# Side-chain swaps in a nanobody against a putative integrase

The target is a putative integrase, with the sequence: MEAIYLNDWAKTNWGLALLKDDFQIRGDELKDVEILLASYTYDSCEGDAFVLFRKDGKLYEVNGSHCSCFGLEGQWKPDETNIEVLEHRLTQGALGIGGWHDEIDVFRSELIKVLNELKEGK

The starting nanobody, numbered sequentially along its chain, is: QLQLVESGGGLVQAGGSLRLSCTASGSVRLMGWFRQGPGKEREFVASISVRNGTIYYVDSVKGRFTISRDNAKNTLYLQMNSLKSEDTAVYYCAAIPDKRPNNFAHWGKGTRVTVSS

Predicted structure:
């Protein structure tokens, strides 16, 4: 399954190299990590990031946010998750949605695709 | 505004070495090399973070290529050893500027590398 990079991470072919720089990852924190979906929106020194990855057969998410120009430094803190939890947040919450009236699809549609592929055994 | 000037391409026999250089005219946060072989899409080769020195290589060049940077000269290097015919490509210097948005990659004109049997 090919990694999906969205928003500010999508506009170059740099992929993982740009994600690592934005989080300032220096160690082996990405060893054996399979990025599934990564989205970073940045505007006027404010930003929000979501990363879904797989490692050792388990799913993890990273959530970052900032309201200053320092960005995502020090915010690479994975939490284990699963398909059911993510689907609940997609259907009953606002996961992947932005805008004043929840009108902007930030990564919702792509996350649904990724979860469907995972359910198919990919 | 940001300009990237590559040099060092040429013709070399398989097993040989070349060193590519790229000088940036302004402040950057990431620099790297991409290449485009005949009939292929442009692919990532290697990158170096200007701020912390973190290096990343595509698997096909690990152990053969070395990326480095001279901060005083604002110059990026790619040392290419043990060259193979599949390394034949136009090599592009690329950079992400320091200023936001960081999603605007800048590209050099490219320098051609040809590896003969």
């Amino acid at each position: 399954m090919e990694a999906i990079y969205l928003n500010d991470w999508a506009k170059t072919n740099w992929g993982l190299a740009l994600l690592k720089d934005d989080f300032q990852i220096r160690g082996d924190e990405l060893k054996d990590v399979e990025i599934l979906l990564a989205s970073y929106t940045y505007d006027s020194c404010e930003g929000d990031a979501f990363v879904l990855f797989r490692k050792d057969g388990k799913l993890y998410e990273v959530n970052g946010s900032h309201c200053s120009c320092f960005g995502l430094e020090g915010q690479w803190k994975p939490d284990e998750t699963n398909i059911e939890v993510l689907e609940h947040r997609l259907t009953q919450g606002a996961l992947g949605i932005g805008g004043w009236h929840d009108e902007i699809d930030v990564f919702r549609s792509e996350l649904i695709k990724v979860l469907n592929e995972l359910k198919e055994g990919k | 505004q940001l300009q990237l000037v590559e040099s060092g391409g040429g013709l070399v026999q398989a097993g040989g070495s070349l060193r590519l250089s790229c000088t940036a005219s302004g402040s950057v946060r990431l620099m790297g090399w991409f290449r485009q072989g005949p009939g292929k899409e442009r692919e990532f080769v290697a990158s170096i973070s200007v701020r912390n020195g973190t290096i990343y290589y595509v698997d096909s060049v690990k152990g053969r290529f070395t990326i480095s940077r001279d901060n005083a000269k604002n110059t990026l290097y790619l040392q290419m050893n043990s060259l193979k015919s599949e390394d034949t490509a136009v090599y592009y210097c690329a950079a992400i500027p320091d200023k936001r948005p960081n999603n605007f990659a800048h590209w050099g004109k490219g320098t051609r590398v040809t590896v003969s049997s």

All structures and binding effects here are predictions, obtained by evaluating computer-built interfaces rather than by measurement.

## The acidic patch at target Asp21 and Asp22

What does the swap Arg29Thr do to the starting binder?

Result: The mutant ranks lower. Binder Arg29 forms salt bridges with target Asp21 and Asp22, whereas the threonine version has no reliably modelled binding position. A short, neutral side chain probably cannot replace that charge pairing. The starting design remains the parent sequence, on which the next mutant is built.

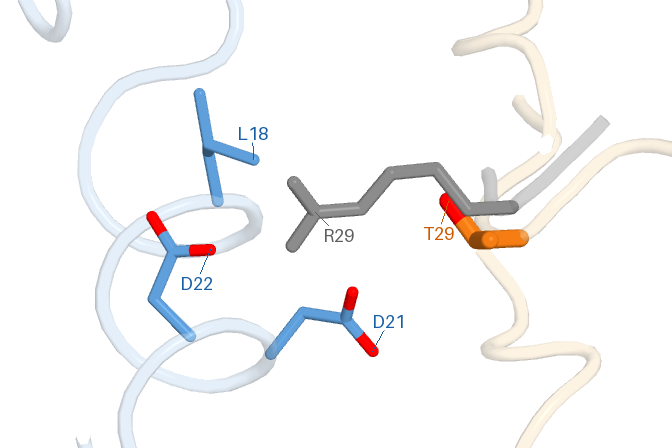
Arg29Thr is shown near target Leu18, Asp21 and Asp22, with the old side chain gray, the new one orange and target residues blue. In every panel, a dashed line is a polar contact in that particular model; the text follows the consensus of the predictions, so the two can differ.

## The rim near target Lys20 and the edge of Trp14

How does the binder respond to Thr54Ser?

Result: Predicted affinity increases greatly. Binder Thr54 only grazes target Lys20, Ile25 and Arg26, while serine hydrogen-bonds to Lys20 and the Ile25 backbone. Dropping the methyl group may let the hydroxyl approach more closely. This mutant becomes the parent sequence.

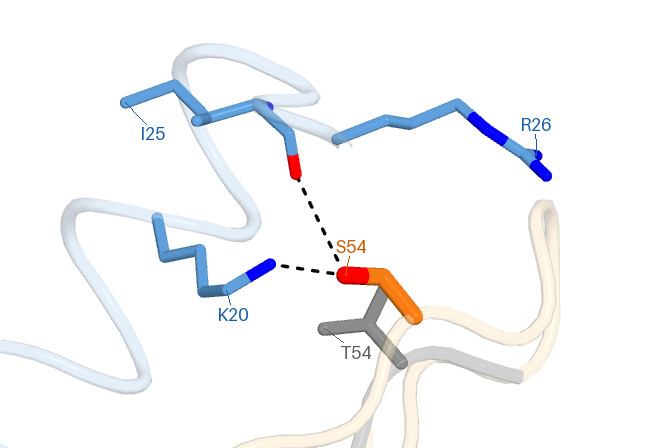
Thr54Ser is shown beside target Lys20, Ile25 and Arg26.

What happens with Ser54Trp/Ala94Val?

Result: This pair ranks far lower and is dropped. In the parent sequence, Ser54 makes its hydrogen bonds and Ala94 rests against target Trp14; the mutant cannot be placed with confidence. Both swaps add bulk, so crowding is plausible at either site.

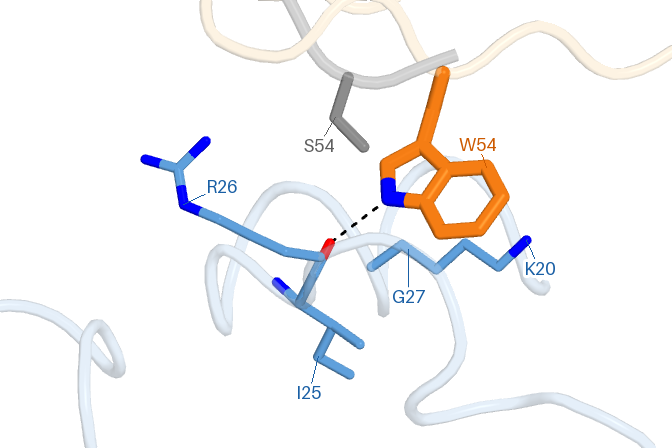
Ser54Trp is shown with target Lys20, Ile25, Arg26 and Gly27.

One position along from binder Ser54, what does Ile55Thr do?

Result: Predicted affinity is higher, and Thr55 joins the parent sequence. Either side chain only brushes target Lys20, so the local contacts do not explain the gain. Elsewhere, binder Arg51 gains a salt bridge to target Glu73 and binder Ala105 meets target Trp14, while binder Asn52 loses a backbone hydrogen bond to target Arg26. The nanobody may be settling a little differently.

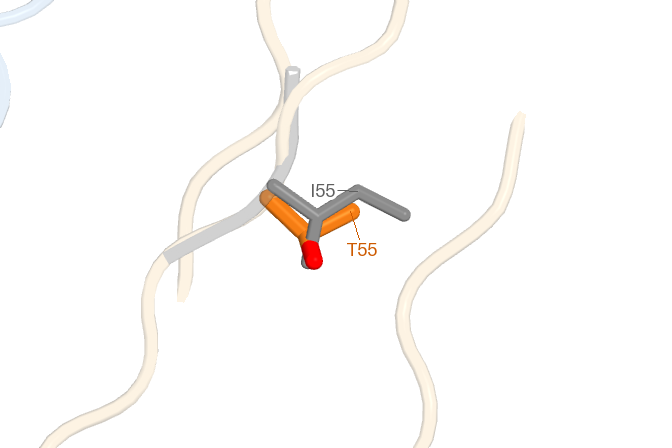
Ile55Thr is shown with no target residue near enough to draw.

How does Met31Leu compare with the parent sequence?

Result: It ranks about the same, and Met31 stays. Both hydrophobic side chains make only marginal contact with target Trp14, which probably leaves little to gain or lose.

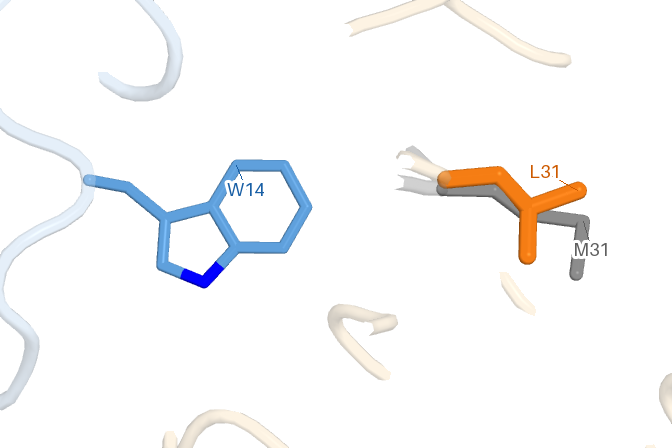
Met31Leu is shown next to target Trp14.

What is the effect of Ser54Ile?

Result: Predicted affinity decreases sharply, so Ser54 is retained. Isoleucine lies against target Lys20 and Arg26 but has no hydroxyl for serine's hydrogen bond to Lys20. Binder Asn52 also loses its packing with target Arg26, as does binder Ala105 with target Trp14. Together with the threonine comparison, this suggests that the site suits a small, unbranched polar residue.

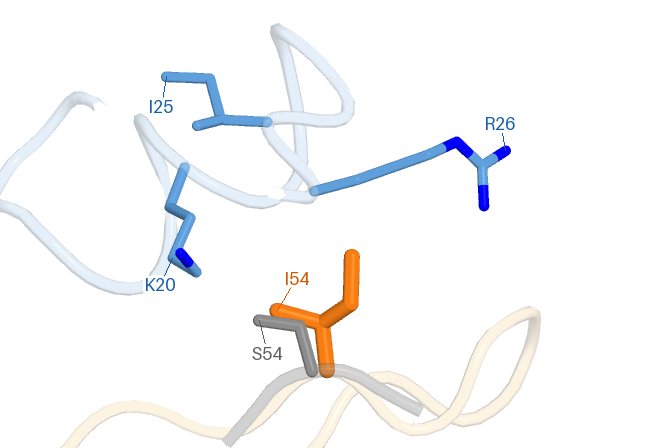
Ser54Ile is shown among target Lys20, Ile25 and Arg26.

## The surface around target Trp14 and Leu18

What follows from Leu30His?

Result: The mutant ranks far lower and is set aside. Binder Leu30 nestles against target Trp14, Leu18 and Asp21, but histidine yields no dependable arrangement of the complex. Its polar ring is probably a poor substitute on this largely hydrophobic surface.

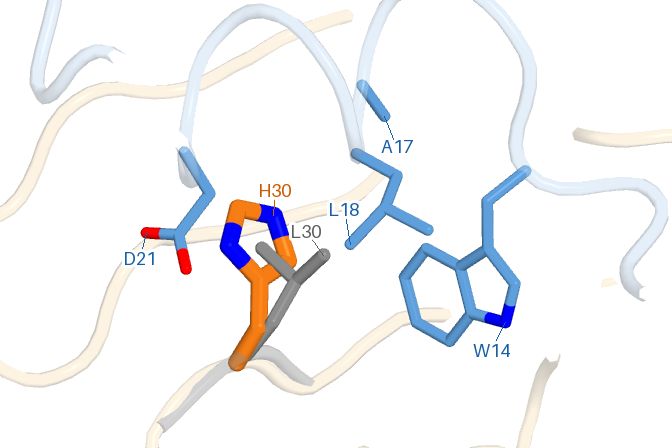
Leu30His is overlaid on the parent's pose, near target Trp14, Ala17, Leu18 and Asp21.

How does Leu30Phe/Ser49Asp fare?

Result: Predicted affinity is much lower, and neither swap is kept. The mutant's position on the target is uncertain. Phenylalanine may be too large for leucine's niche, and aspartate may repel target Asp21, to which binder Ser49 hydrogen-bonds. The two effects cannot be separated here.

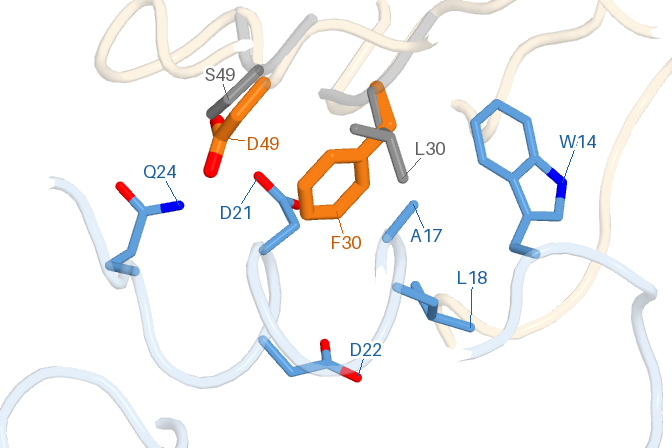
Leu30Phe/Ser49Asp is overlaid on the parent's pose, with target residues including Trp14, Leu18 and Asp21.

What does Phe104Asn change?

Result: Predicted affinity is essentially unchanged, and the parent sequence keeps Phe104. That ring only skims target Thr12, and asparagine finds no lasting partner. Although binder Ala105 loses its contact with target Trp14, the ring at 104 appears to contribute little.

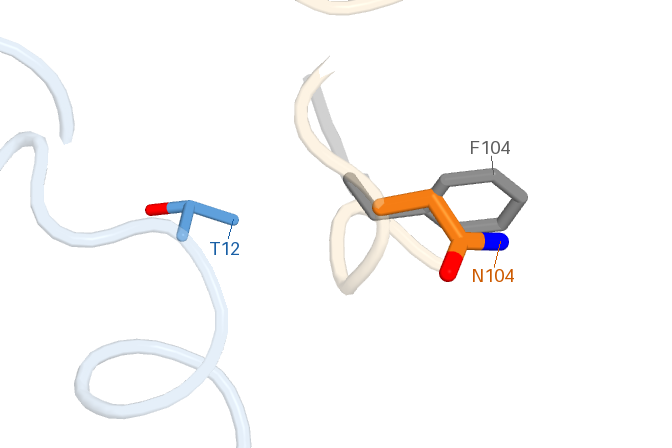
Phe104Asn is shown beside target Thr12.

Where does Ile96Lys/Pro101Leu rank?

Result: It ranks far lower and is discarded. In the parent sequence, Ile96 sits against target Trp14 and Pro101 against target Tyr42; no trustworthy placement emerges for the mutant. Lysine may bring a charge into a hydrophobic contact, and removing proline may loosen the binder's loop.

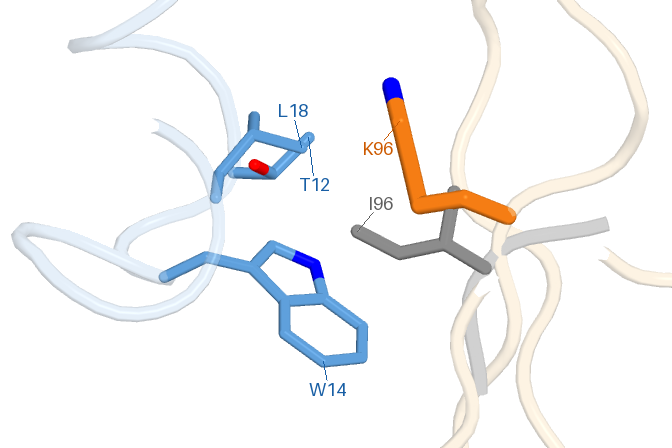
Ile96Lys is shown with target Thr12, Trp14 and Leu18.

What comes of Ile96Leu/Ala105Thr?

Result: Predicted affinity increases, and both swaps enter the parent sequence. Binder Leu96 keeps isoleucine's contact with target Trp14 and also reaches target Leu18. Binder Thr105 packs against Trp14 as alanine does, but adds a hydrogen bond to it. Binder Phe44 now meets the same tryptophan. A closer fit around it probably explains the gain, though neither swap can be credited alone.

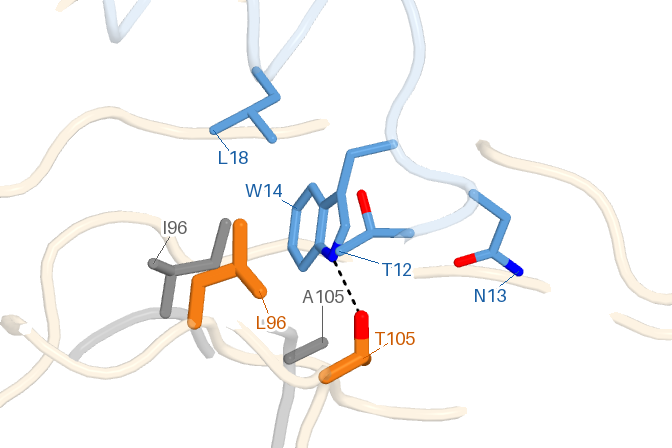
Ile96Leu/Ala105Thr is shown around target Thr12, Asn13, Trp14 and Leu18.

## Target Trp14 and the polar contacts flanking it

What does Ser47Glu/Asn52Trp do?

Result: The mutant ranks much lower, leaving the parent sequence in place. Binder Ser47 lies against target Trp14, while binder Asn52 hydrogen-bonds to target Gln24 and leans on target Arg26. The mutant's own contacts are too uncertain to read. A charge beside Trp14, a bulky ring at the polar edge, or both could be responsible.

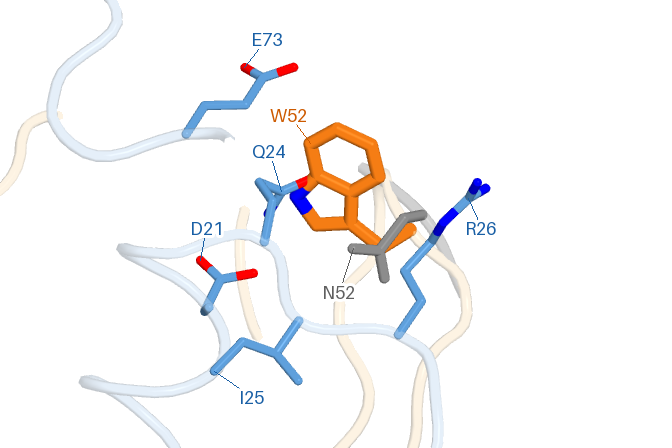
Asn52Trp is overlaid on the parent's pose, near target Asp21, Gln24, Ile25, Arg26 and Glu73.

How does Ser54Leu/Arg100Thr affect the design?

Result: Predicted affinity decreases steeply, and the pair is rejected. Binder Arg100 forms salt bridges with target Asp8 and Asp22 and packs against target Tyr40 and Tyr42; threonine holds none of these contacts. Binder Ser54 touches the target only lightly in this parent, and leucine there rests on target Arg26. Binder Arg51 also loses its bonds to target Asp21, and binder Asn52 its hydrogen bond to target Gln24. Losing Arg100 looks costly, but the larger residue at 54 may share the blame.

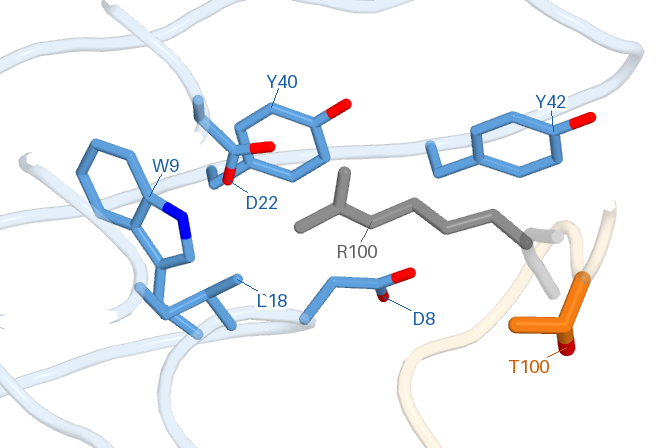
Arg100Thr is shown with target residues including Asp8, Asp22, Tyr40 and Tyr42.

What happens with Ser47Thr?

Result: It ranks far lower, so Ser47 stays. Threonine still contacts target Trp14 and adds target Ala17, but binder Phe44 loses its packing against Trp14. The extra methyl group may disturb a snug fit, showing that a new contact need not be a net gain.

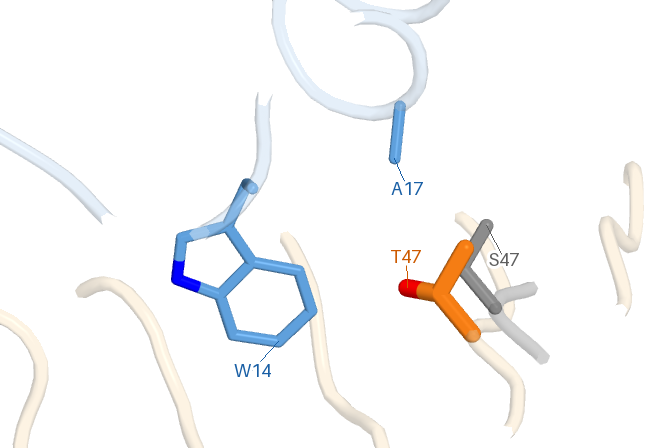
Ser47Thr is shown beside target Trp14 and Ala17.

How does Thr55Met/Thr105Phe compare?

Result: Predicted affinity is lower, and both threonines remain. Binder position 55 scarcely reaches target Lys20 with either residue. Binder Phe105 packs against target Thr12 and Trp14 but gives up threonine's hydrogen bond to Trp14. That loss is a plausible cause, although an indirect effect of Met55 cannot be excluded.

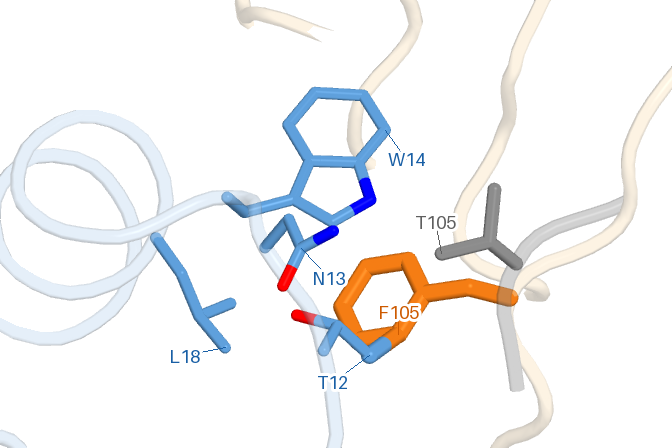
Thr105Phe is shown with target Thr12, Asn13, Trp14 and Leu18.

What is the effect of Asn52Ile/Arg100Leu?

Result: The mutant ranks lower and is not carried forward. Binder Ile52 touches target Gln24 and Arg26 without asparagine's hydrogen bond. Binder Leu100 loses arginine's salt bridges and only grazes target Tyr42. Binder Thr55 gains a backbone hydrogen bond to target Lys20, but binder Arg51 loses its bonds to target Asp21. Hydrophobic side chains seem to serve this polar network poorly, though each swap's share is unknown.

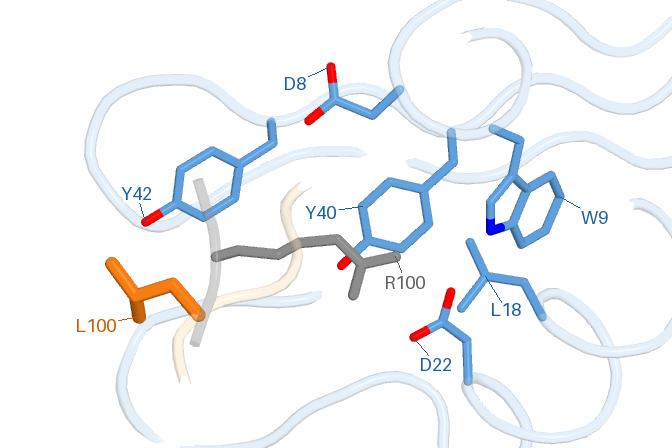
Arg100Leu is shown with target residues including Asp8, Asp22, Tyr40 and Tyr42.

## The whole interface

The best design carries Thr54Ser/Ile55Thr/Ile96Leu/Ala105Thr. It ranks far higher than the starting nanobody, and its interface is predicted with confidence.

Its sequence is: QLQLVESGGGLVQAGGSLRLSCTASGSVRLMGWFRQGPGKEREFVASISVRNGSTYYVDSVKGRFTISRDNAKNTLYLQMNSLKSEDTAVYYCAALPDKRPNNFTHWGKGTRVTVSS

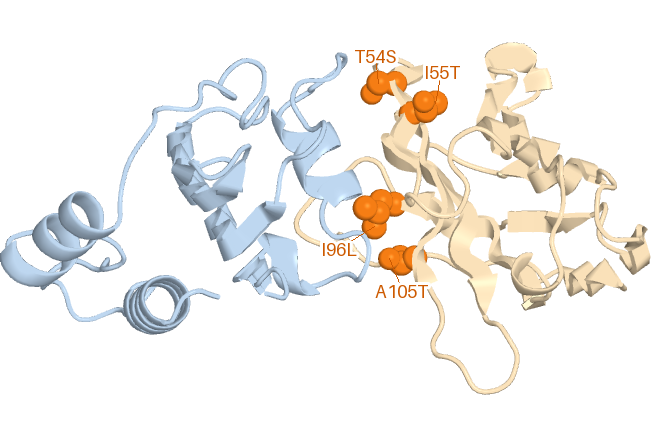
The final complex is shown with the target pale blue, the binder pale orange and side chains that differ from the start as orange spheres.

The predictions favor a close-fitting cradle around target Trp14. Binder Leu30 and Leu96 supply aliphatic packing that extends to target Leu18, while binder Phe34 and Phe44 add aromatic surface. The binder's small Ser47 and Ala94 line the cradle, and its Thr105 contributes a hydrogen bond.

Around this core, they favor arginines at binder positions 29, 51 and 100, facing the acidic target residues Asp8, Asp21 and Asp22. Compact polar residues complete the binder's rim: Ser49 and Asn52 form hydrogen bonds, serine outranks threonine and isoleucine at 54, and threonine outranks isoleucine at 55 despite little direct contact.

On the binder, the predictions argue against adding bulk at 47 or 54, replacing Leu30 with histidine, or removing Arg29. Paired swaps suggest, less certainly, that a design should also avoid losing Arg100, placing a charge against target Trp14, or setting an acidic side chain opposite target Asp21.